Interviewer: The target is YlqC, a KH domain RNA binding protein from Helicobacter, and the binder is an 84-residue minibinder.

Target sequence: MIQDFLTAYVKKIVEKPEVISVQETKTEDGYDFVIFAANCDVGRIIGKEGKMISSIKAFISGCKAKNGLNYRVSAKAIDE

Starting design: SDEAEKEAKRIIAEYKKKNPDDEIIIQMLDMILFALEQGMAEMAAEILENFLESDKFDEDAKEAFKKIKKVAEREIKKEKEESS

Co-folded model of the target and the binder:
């Protein structure tokens, strides 16, 4: 499942894995995934020049070709 | 399995040696390795199949995808045998 995978992978690459959560929201043409992280980790999830978030988006785009579903990914700092 | 993970790591290392600056593909390959480590071989195989059908990737990336897809397919076969 994409949500479970994203949660586990992002926890691997951040400083505060206990804060990580991924919200899955159904849309008209697929799903939106929002990665919530500590403020100090949002930059790591985005990566220099957006390369990390781009690689996550590219990976997940591989899921949509069979389903016809559109997957979107973003990262946000949680308010704490 | 350990064997699948070691084989995938070797394939990724070969790609990195030939393409050291291709950070996006290298990071995608790391995510595929992680899927295998988590027992998600079916997800890995599906994603790799879709990448191979795409025109976005060069021959070095496609070669790595093909090799890792074979590893994932072997893991899928093992999982079915263990759960039946």
């Amino acid at each position: 499942m994409i949500q479970d995978f994203l949660t586990a992978y992002v926890k691997k690459i951040v400083e505060k894995p206990e804060v990580i959560s991924v919200q899955e929201t159904k849309t008209e043409d697929g799903y939106d995934f929002v990665i919530f992280a500590a403020n100090c980790d949002v930059g790591r999830i985005i990566g220099k020049e957006g390369k990390m978030i781009s690689s996550i988006k590219a990976f997940i785009s591989g899921c949509k070709a069979k389903n016809g579903l559109n997957y979107r990914v973003s990262a946000k700092a949680i308010d704490e | 399995s350990d064997e699948a993970e070691k084989e995938a790591k070797r394939i990724i290392a070969e790609y990195k040696k030939k393409n050291p600056d291709d950070e996006i593909i290298i990071q995608m390959l790391d995510m595929i390795l992680f899927a295998l480590e988590q027992g998600m071989a079916e997800m890995a195989a599906e994603i790799l199949e879709n990448f191979l059908e795409s025109d976005k990737f060069d021959e070095d990336a496609k070669e790595a995808f093909k090799k890792i897809k074979k590893v994932a397919e072997r893991e899928i076969k093992k999982e079915k045998e263990e759960s039946s």

How does the design sit?

Designer: All structures and outcomes here are computed, not measured. The binder lays its second and third helices against a helical face of the target. In the middle, binder Met31 nestles among target Phe5, Tyr9, Ser55, Ile56 and Phe59. Toward the edges, binder Glu23 and Asp30 form salt bridges with target Lys51 and Lys12. Each trial mutates the binder and is compared with the reference, the best design so far.

Interviewer: Would arginine in place of Met28 be worth keeping?

Designer: No, predicted binding declines. This second-helix methionine rests on target Ser55 and Ala58, whereas arginine only grazes Ala58 and Phe59. The binder's Glu23 also loses its salt bridge. A long, charged side chain probably suits this largely nonpolar patch poorly.

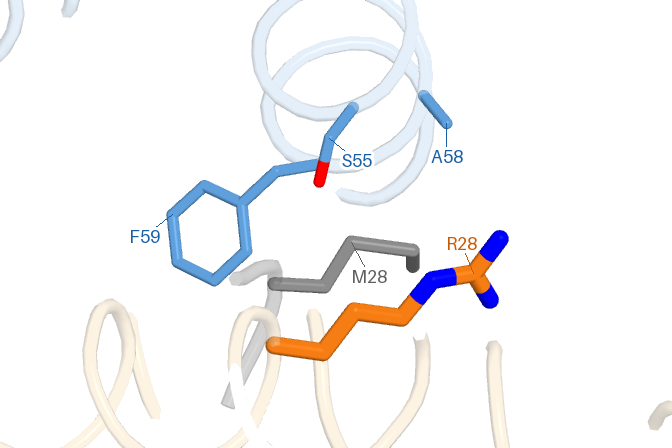
Arginine in place of Met28 near target Ser55, Ala58 and Phe59, with the old side chain gray, the new one orange and target residues blue. Each close-up shows one of several predicted models, with close polar atoms joined by dashes; the text counts only contacts that most of the models share.

Interviewer: How does serine in place of Asn50 stack up against the reference?

Designer: Roughly level in the predictions, so Asn50 stays. From the third helix, it hydrogen bonds to the backbone of target Gly62 and touches Lys66. Serine keeps only a contact with Gly62, which suggests the hydrogen bond contributes little.

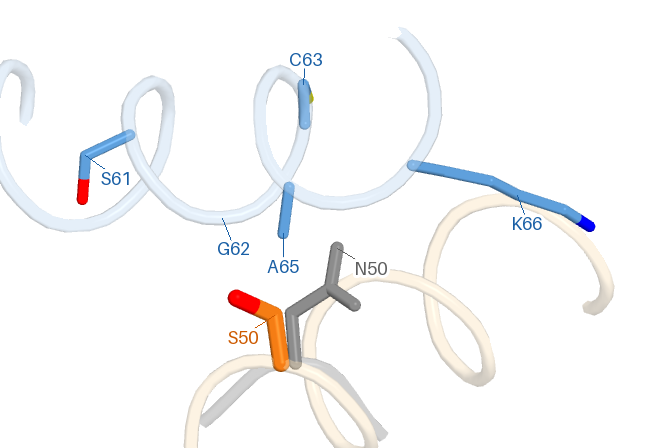
Serine in place of Asn50, with target Gly62 and Lys66.

Interviewer: What happens to predicted affinity with tyrosine in place of Met31?

Designer: It falls. Tyrosine keeps methionine's neighbors and adds a hydrogen bond to target Ser55, but binder Glu23 comes away from target Lys51, and binder Ile24 from Ser55. The rigid ring may fit only by disturbing the helix around it.

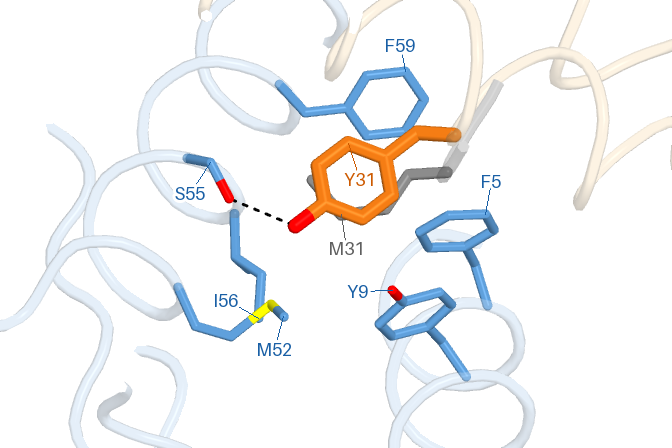
Tyrosine in place of Met31, among target Phe5, Tyr9, Ser55, Ile56 and Phe59.

Interviewer: Does isoleucine in place of Met28 make a weaker binder?

Designer: It is predicted to be stronger, in fact, and becomes the reference. Isoleucine touches the same target residues, Ser55 and Ala58, so the contacts don't explain the gain. A compact, branched side chain may cover that patch with less flexibility to give up.

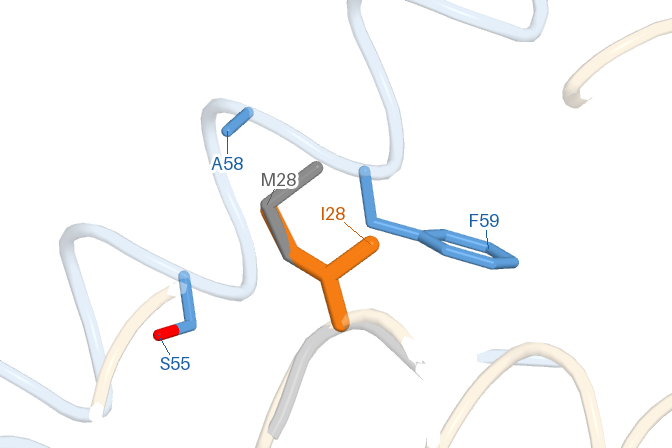
Isoleucine in place of Met28, beside target Ser55, Ala58 and Phe59.

Interviewer: Is it worth adopting histidine in place of Ile24, asparagine in place of Gln27 and leucine in place of Met31 together?

Designer: Not especially; predicted binding barely changes, and the reference stands. On the second helix, histidine gives up target Lys51 and adds a hydrogen bond to Ser55. Asparagine loses glutamine's bond to the Lys51 backbone but still reaches Met52 and Ser55. Leucine keeps the central hydrophobic contacts, though it leaves Ser55. Gains and losses may cancel.

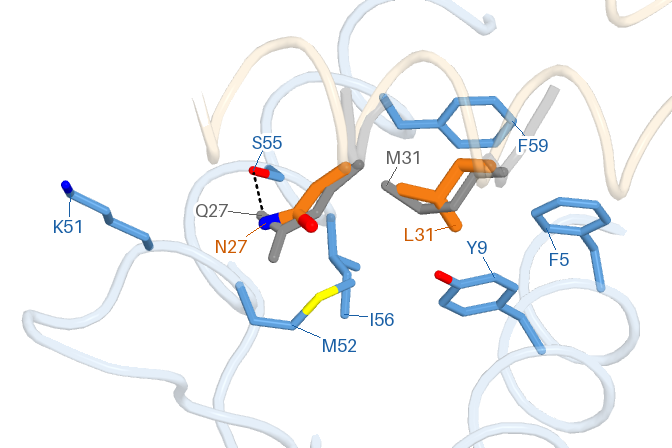
Leucine in place of Met31 and asparagine in place of Gln27, with target Phe5, Tyr9, Met52, Ser55 and Phe59.

Interviewer: How does histidine in place of Ile24, with asparagine in place of Gln27 and leucine in place of Ile28, compare?

Designer: It is modelled as about even, so nothing carries forward. Histidine and asparagine again let go of target Lys51 and hydrogen bond to Ser55. Leucine keeps isoleucine's partners and also reaches target Phe59, with no net benefit for the set.

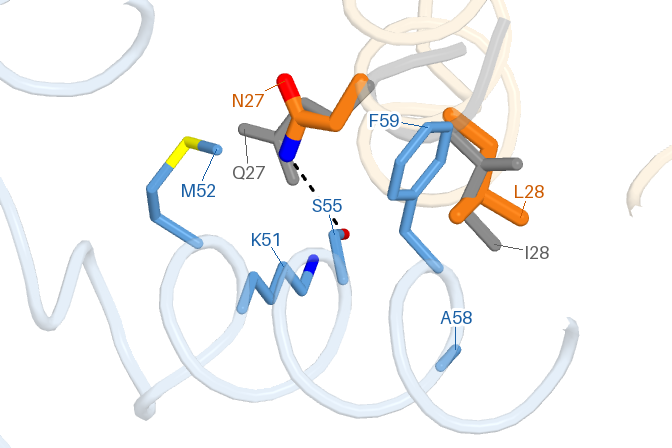
Asparagine in place of Gln27 and leucine in place of Ile28, near target Met52, Ser55, Ala58 and Phe59.

Interviewer: Describe the change in predicted affinity with phenylalanine in place of Met31.

Designer: It drops sharply, and the binder shifts on the target. The ring touches target Met1, Phe5 and Phe59, abandoning Tyr9, Ser55 and Ile56. Binder Ile24 and Gln27 lose their hold on target Lys51. Taken with the tyrosine result, this suggests the central pocket accommodates aromatic rings poorly.

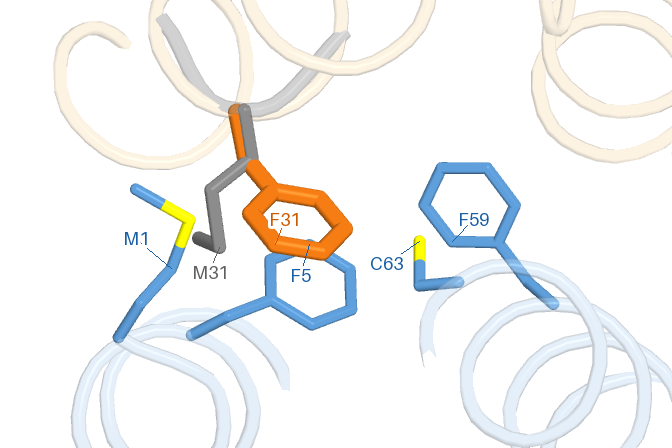
Phenylalanine in place of Met31, with the old binder laid onto the new pose, near target Met1, Phe5 and Phe59.

Interviewer: Would histidine in place of Met43 weaken binding?

Designer: Yes, it is predicted to be far weaker. Methionine reaches from the third helix to target Met1, Phe5 and Phe59, while histidine retains only Met1. Binder Met31 also loses Phe5, and hydrogen bonds from the second helix disappear. A shorter, more polar side chain probably cannot seal this hydrophobic area.

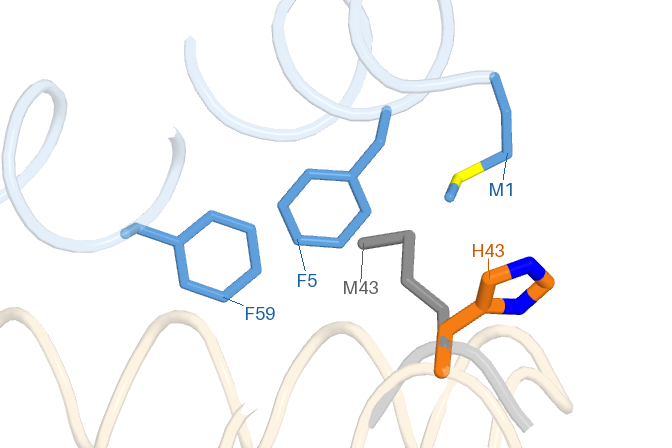
Histidine in place of Met43, with target Met1, Phe5 and Phe59.

Interviewer: Should we keep arginine in place of Glu23, leucine in place of Ile28 and isoleucine in place of Met40?

Designer: No, computed binding declines. Arginine removes the salt bridge and puts a positive charge near target Lys51. Leucine trades target Ser55 for Phe59, and isoleucine, in the binder's loop, only brushes the target Phe5 that methionine rested on. Charge reversal is a plausible cause, but the trial doesn't separate the mutations.

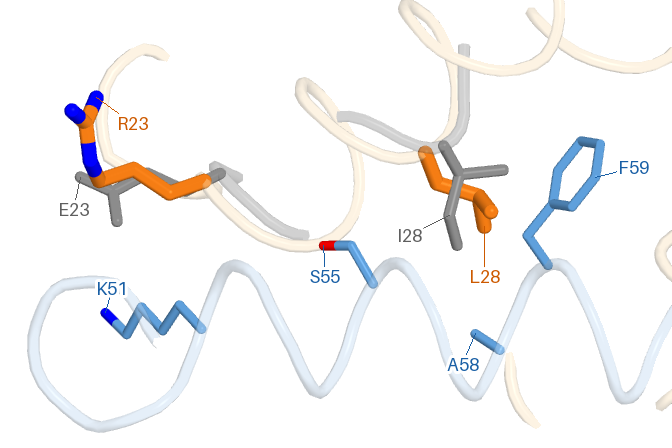
Leucine in place of Ile28 and arginine in place of Glu23, near target Lys51, Ser55, Ala58 and Phe59.

Interviewer: Where does a variant stand with serine in place of Asp30, phenylalanine in place of Ala35 and phenylalanine in place of Met40?

Designer: Far behind the reference in the predictions. Serine forfeits aspartate's salt bridge to target Lys12 and hydrogen bond to Tyr9. The ring at 35 reaches target Phe5 and Phe59, where alanine only skimmed Phe5, while the ring at 40 finds no lasting contact. Binder Glu37 picks up Lys12, but Ile24 and Gln27 lose hydrogen bonds to target Ser55. Crowding and lost polar contacts could both matter.

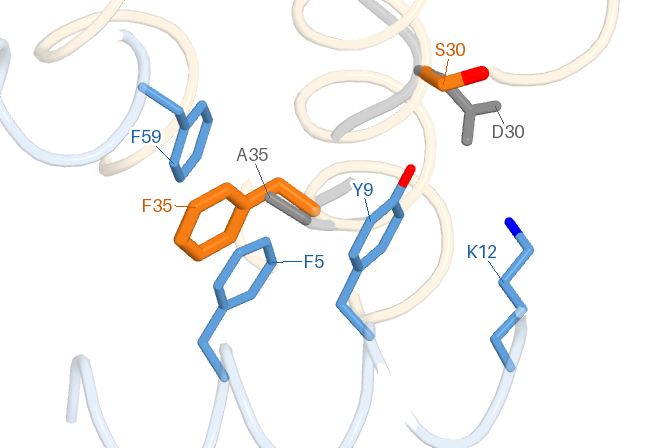
Phenylalanine in place of Ala35 and serine in place of Asp30, with target Phe5, Tyr9, Lys12 and Phe59.

Interviewer: How does predicted affinity respond to glutamate in place of Ile24, tyrosine in place of Met31 and isoleucine in place of Glu37?

Designer: It falls steeply. Glutamate loses isoleucine's contacts with target Lys51 and Ser55, and position 37 loses its faint touch on Lys12. Tyrosine again bonds to Ser55, while binder Gln27 loses its hydrogen bonds. Tyrosine was unfavorable alone, so it probably accounts for some of the loss.

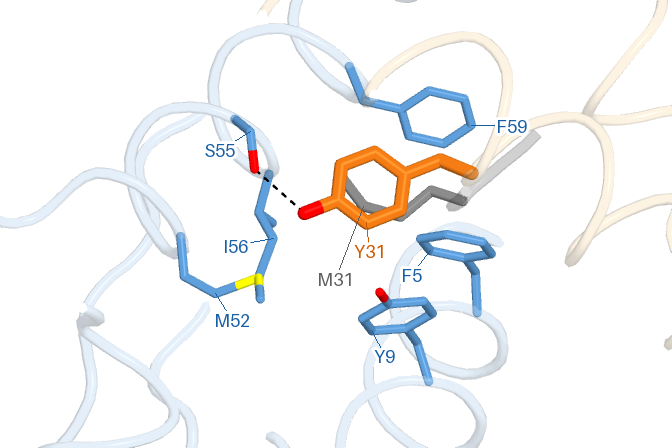
Tyrosine in place of Met31, surrounded by target Phe5, Tyr9, Met52, Ser55, Ile56 and Phe59.

Interviewer: Is the binder weaker with asparagine in place of Gln27, leucine in place of Met31 and alanine in place of Ile47?

Designer: It is predicted to be stronger, and all three enter the reference. Asparagine lies against target Met52 and Ser55 without glutamine's hydrogen bonds, and leucine keeps all of methionine's partners. On the third helix, alanine loses target Gly62 but retains Phe59 and Cys63, while binder Met43 and Glu46 now reach Cys63 too. The smaller residue may let that helix settle closer, though no trial tests it alone.

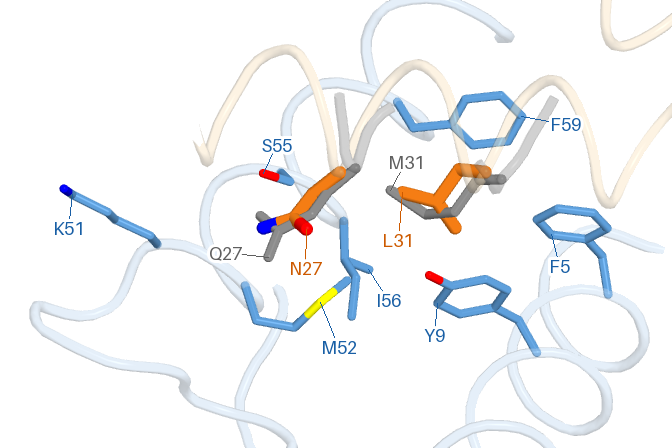
Leucine in place of Met31 and asparagine in place of Gln27, among target Phe5, Tyr9, Met52, Ser55, Ile56 and Phe59.

Interviewer: Is there value in keeping valine in place of Ile12, histidine in place of Ile24 and leucine in place of Ile28?

Designer: Not much; expected binding hardly moves, so the reference stays. Position 12, on the first helix, is clear of the target with either residue. Histidine exchanges target Lys51 for a side-chain bond to Ser55, and leucine adds Phe59. Binder Asp30 loses its links to target Tyr9 and Lys12, so these may be dispensable or compensated.

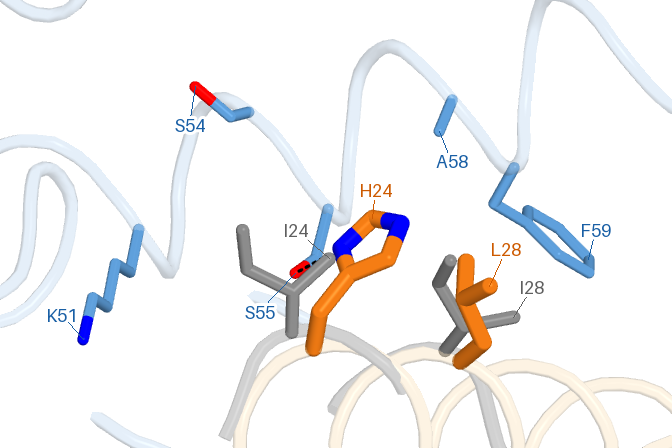
Leucine in place of Ile28 and histidine in place of Ile24, near target Lys51, Ser55, Ala58 and Phe59.

Interviewer: How does alanine in place of Ile32 measure up?

Designer: About level in the model, and it isn't adopted. The second-helix isoleucine leans on target Phe59, which alanine scarcely reaches. Binder Phe51 gains contact with that ring, perhaps making up the difference.

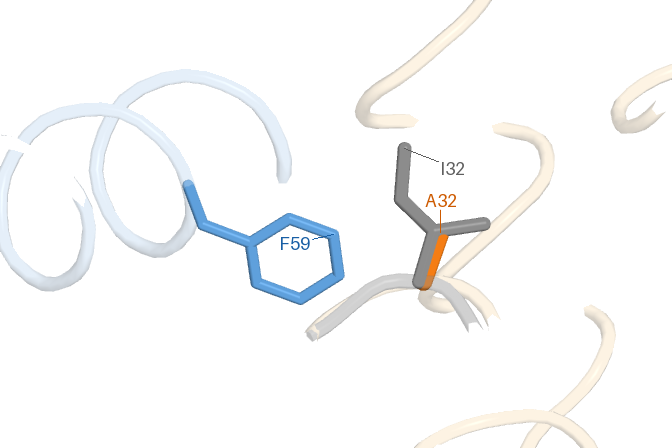
Alanine in place of Ile32, beside target Phe59.

Interviewer: What does predicted affinity do with arginine in place of Lys18, histidine in place of Ile24 and lysine in place of Glu42?

Designer: It holds steady, leaving the reference unchanged. Positions 18 and 42, on the first and third helices, make no persistent target contact before or after. Histidine again swaps target Lys51 for an added bond to Ser55, apparently an even trade.

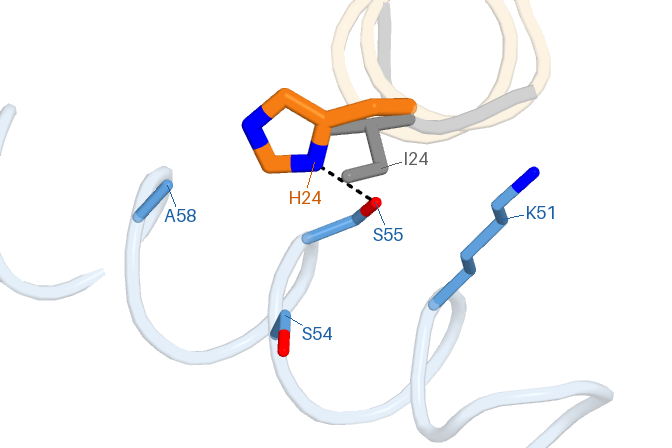
Histidine in place of Ile24, with target Lys51, Ser54, Ser55 and Ala58.

Interviewer: Do tyrosine in place of Met40, tryptophan in place of Glu46 and tryptophan in place of Phe51 weaken the binder?

Designer: Yes, greatly, according to the predictions. Tyrosine keeps target Phe5. On the third helix, tryptophan at 46 sacrifices glutamate's salt bridge with target Lys66 and its contact with Cys63. Tryptophan at 51 moves from target Ala58 to Phe59, which binder Ala47 loses. Bulky rings may hinder close approach, but their individual effects are unresolved.

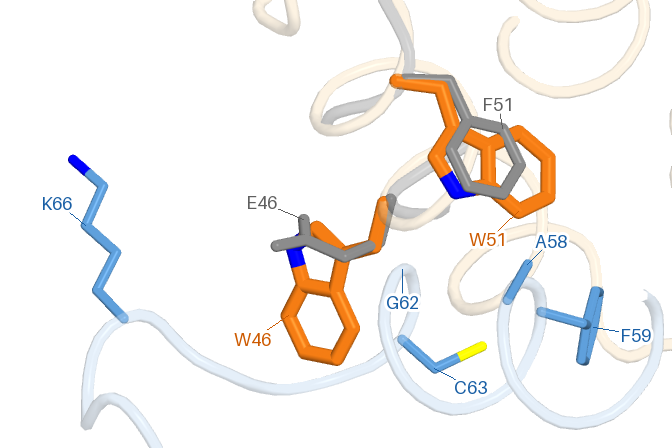
Tryptophan in place of both Phe51 and Glu46, near target Ala58, Phe59, Gly62, Cys63 and Lys66.

Interviewer: Would you retain isoleucine in place of Glu23, phenylalanine in place of Ile28 and leucine in place of Asn50?

Designer: No, predicted binding declines severely. Isoleucine touches target Lys51 but cannot pair with its charge. Phenylalanine leaves target Ser55 and Ala58 for Phe59. Leucine keeps target Gly62 and Ala65 without the backbone hydrogen bond, and binder Glu46 and Ala47 lose Cys63. Serine dropped that bond at little cost earlier, so its loss alone is an unlikely explanation.

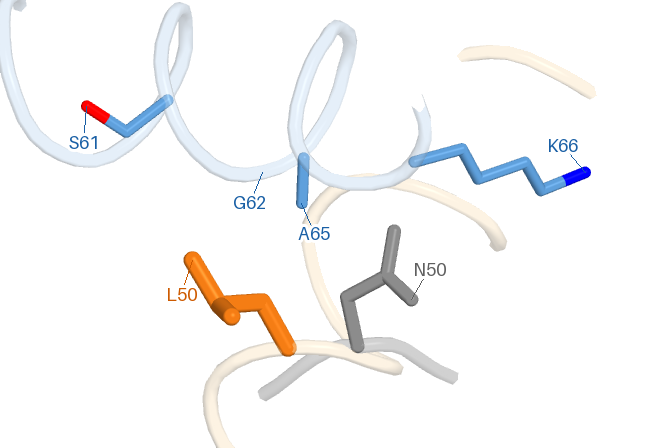
Leucine in place of Asn50, with target Ser61, Gly62, Ala65 and Lys66.

Interviewer: Which design is best overall?

Designer: The one with asparagine in place of Gln27, isoleucine in place of Met28, leucine in place of Met31 and alanine in place of Ile47. It is predicted to bind better than the start, with a confidently modelled interface.

Final design: SDEAEKEAKRIIAEYKKKNPDDEIIINILDLILFALEQGMAEMAAEALENFLESDKFDEDAKEAFKKIKKVAEREIKKEKEESS

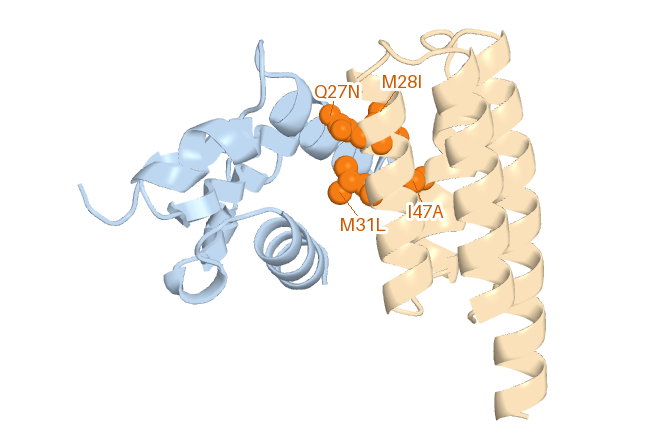
The whole final complex, with the target pale blue, the binder pale orange and side chains that differ from the start as orange spheres.

Interviewer: What does this target want from a binder?

Designer: The predictions favor close hydrophobic packing around target Phe5, Tyr9 and Phe59. On the binder, that means leucine or methionine at 31 and methionine at 43, with Phe34 and Met40 alongside. They favor isoleucine at 28, over target Ser55 and Ala58, and alanine at 47 in combination with Asn27 and Leu31.

At the rim, the best design pairs binder Glu23 with target Lys51, Asp30 with Lys12, and Glu46 and Glu49 with Lys66, although no trial isolates those salt bridges. Histidine at 24, alanine at 32 and serine at 50 appear tolerated.

The predictions argue against aromatic rings at 31, arginine at 28 and histidine at 43, and less directly against combinations that add bulky rings while removing rim acids. An added hydrogen bond counts for little here if the surrounding fit suffers.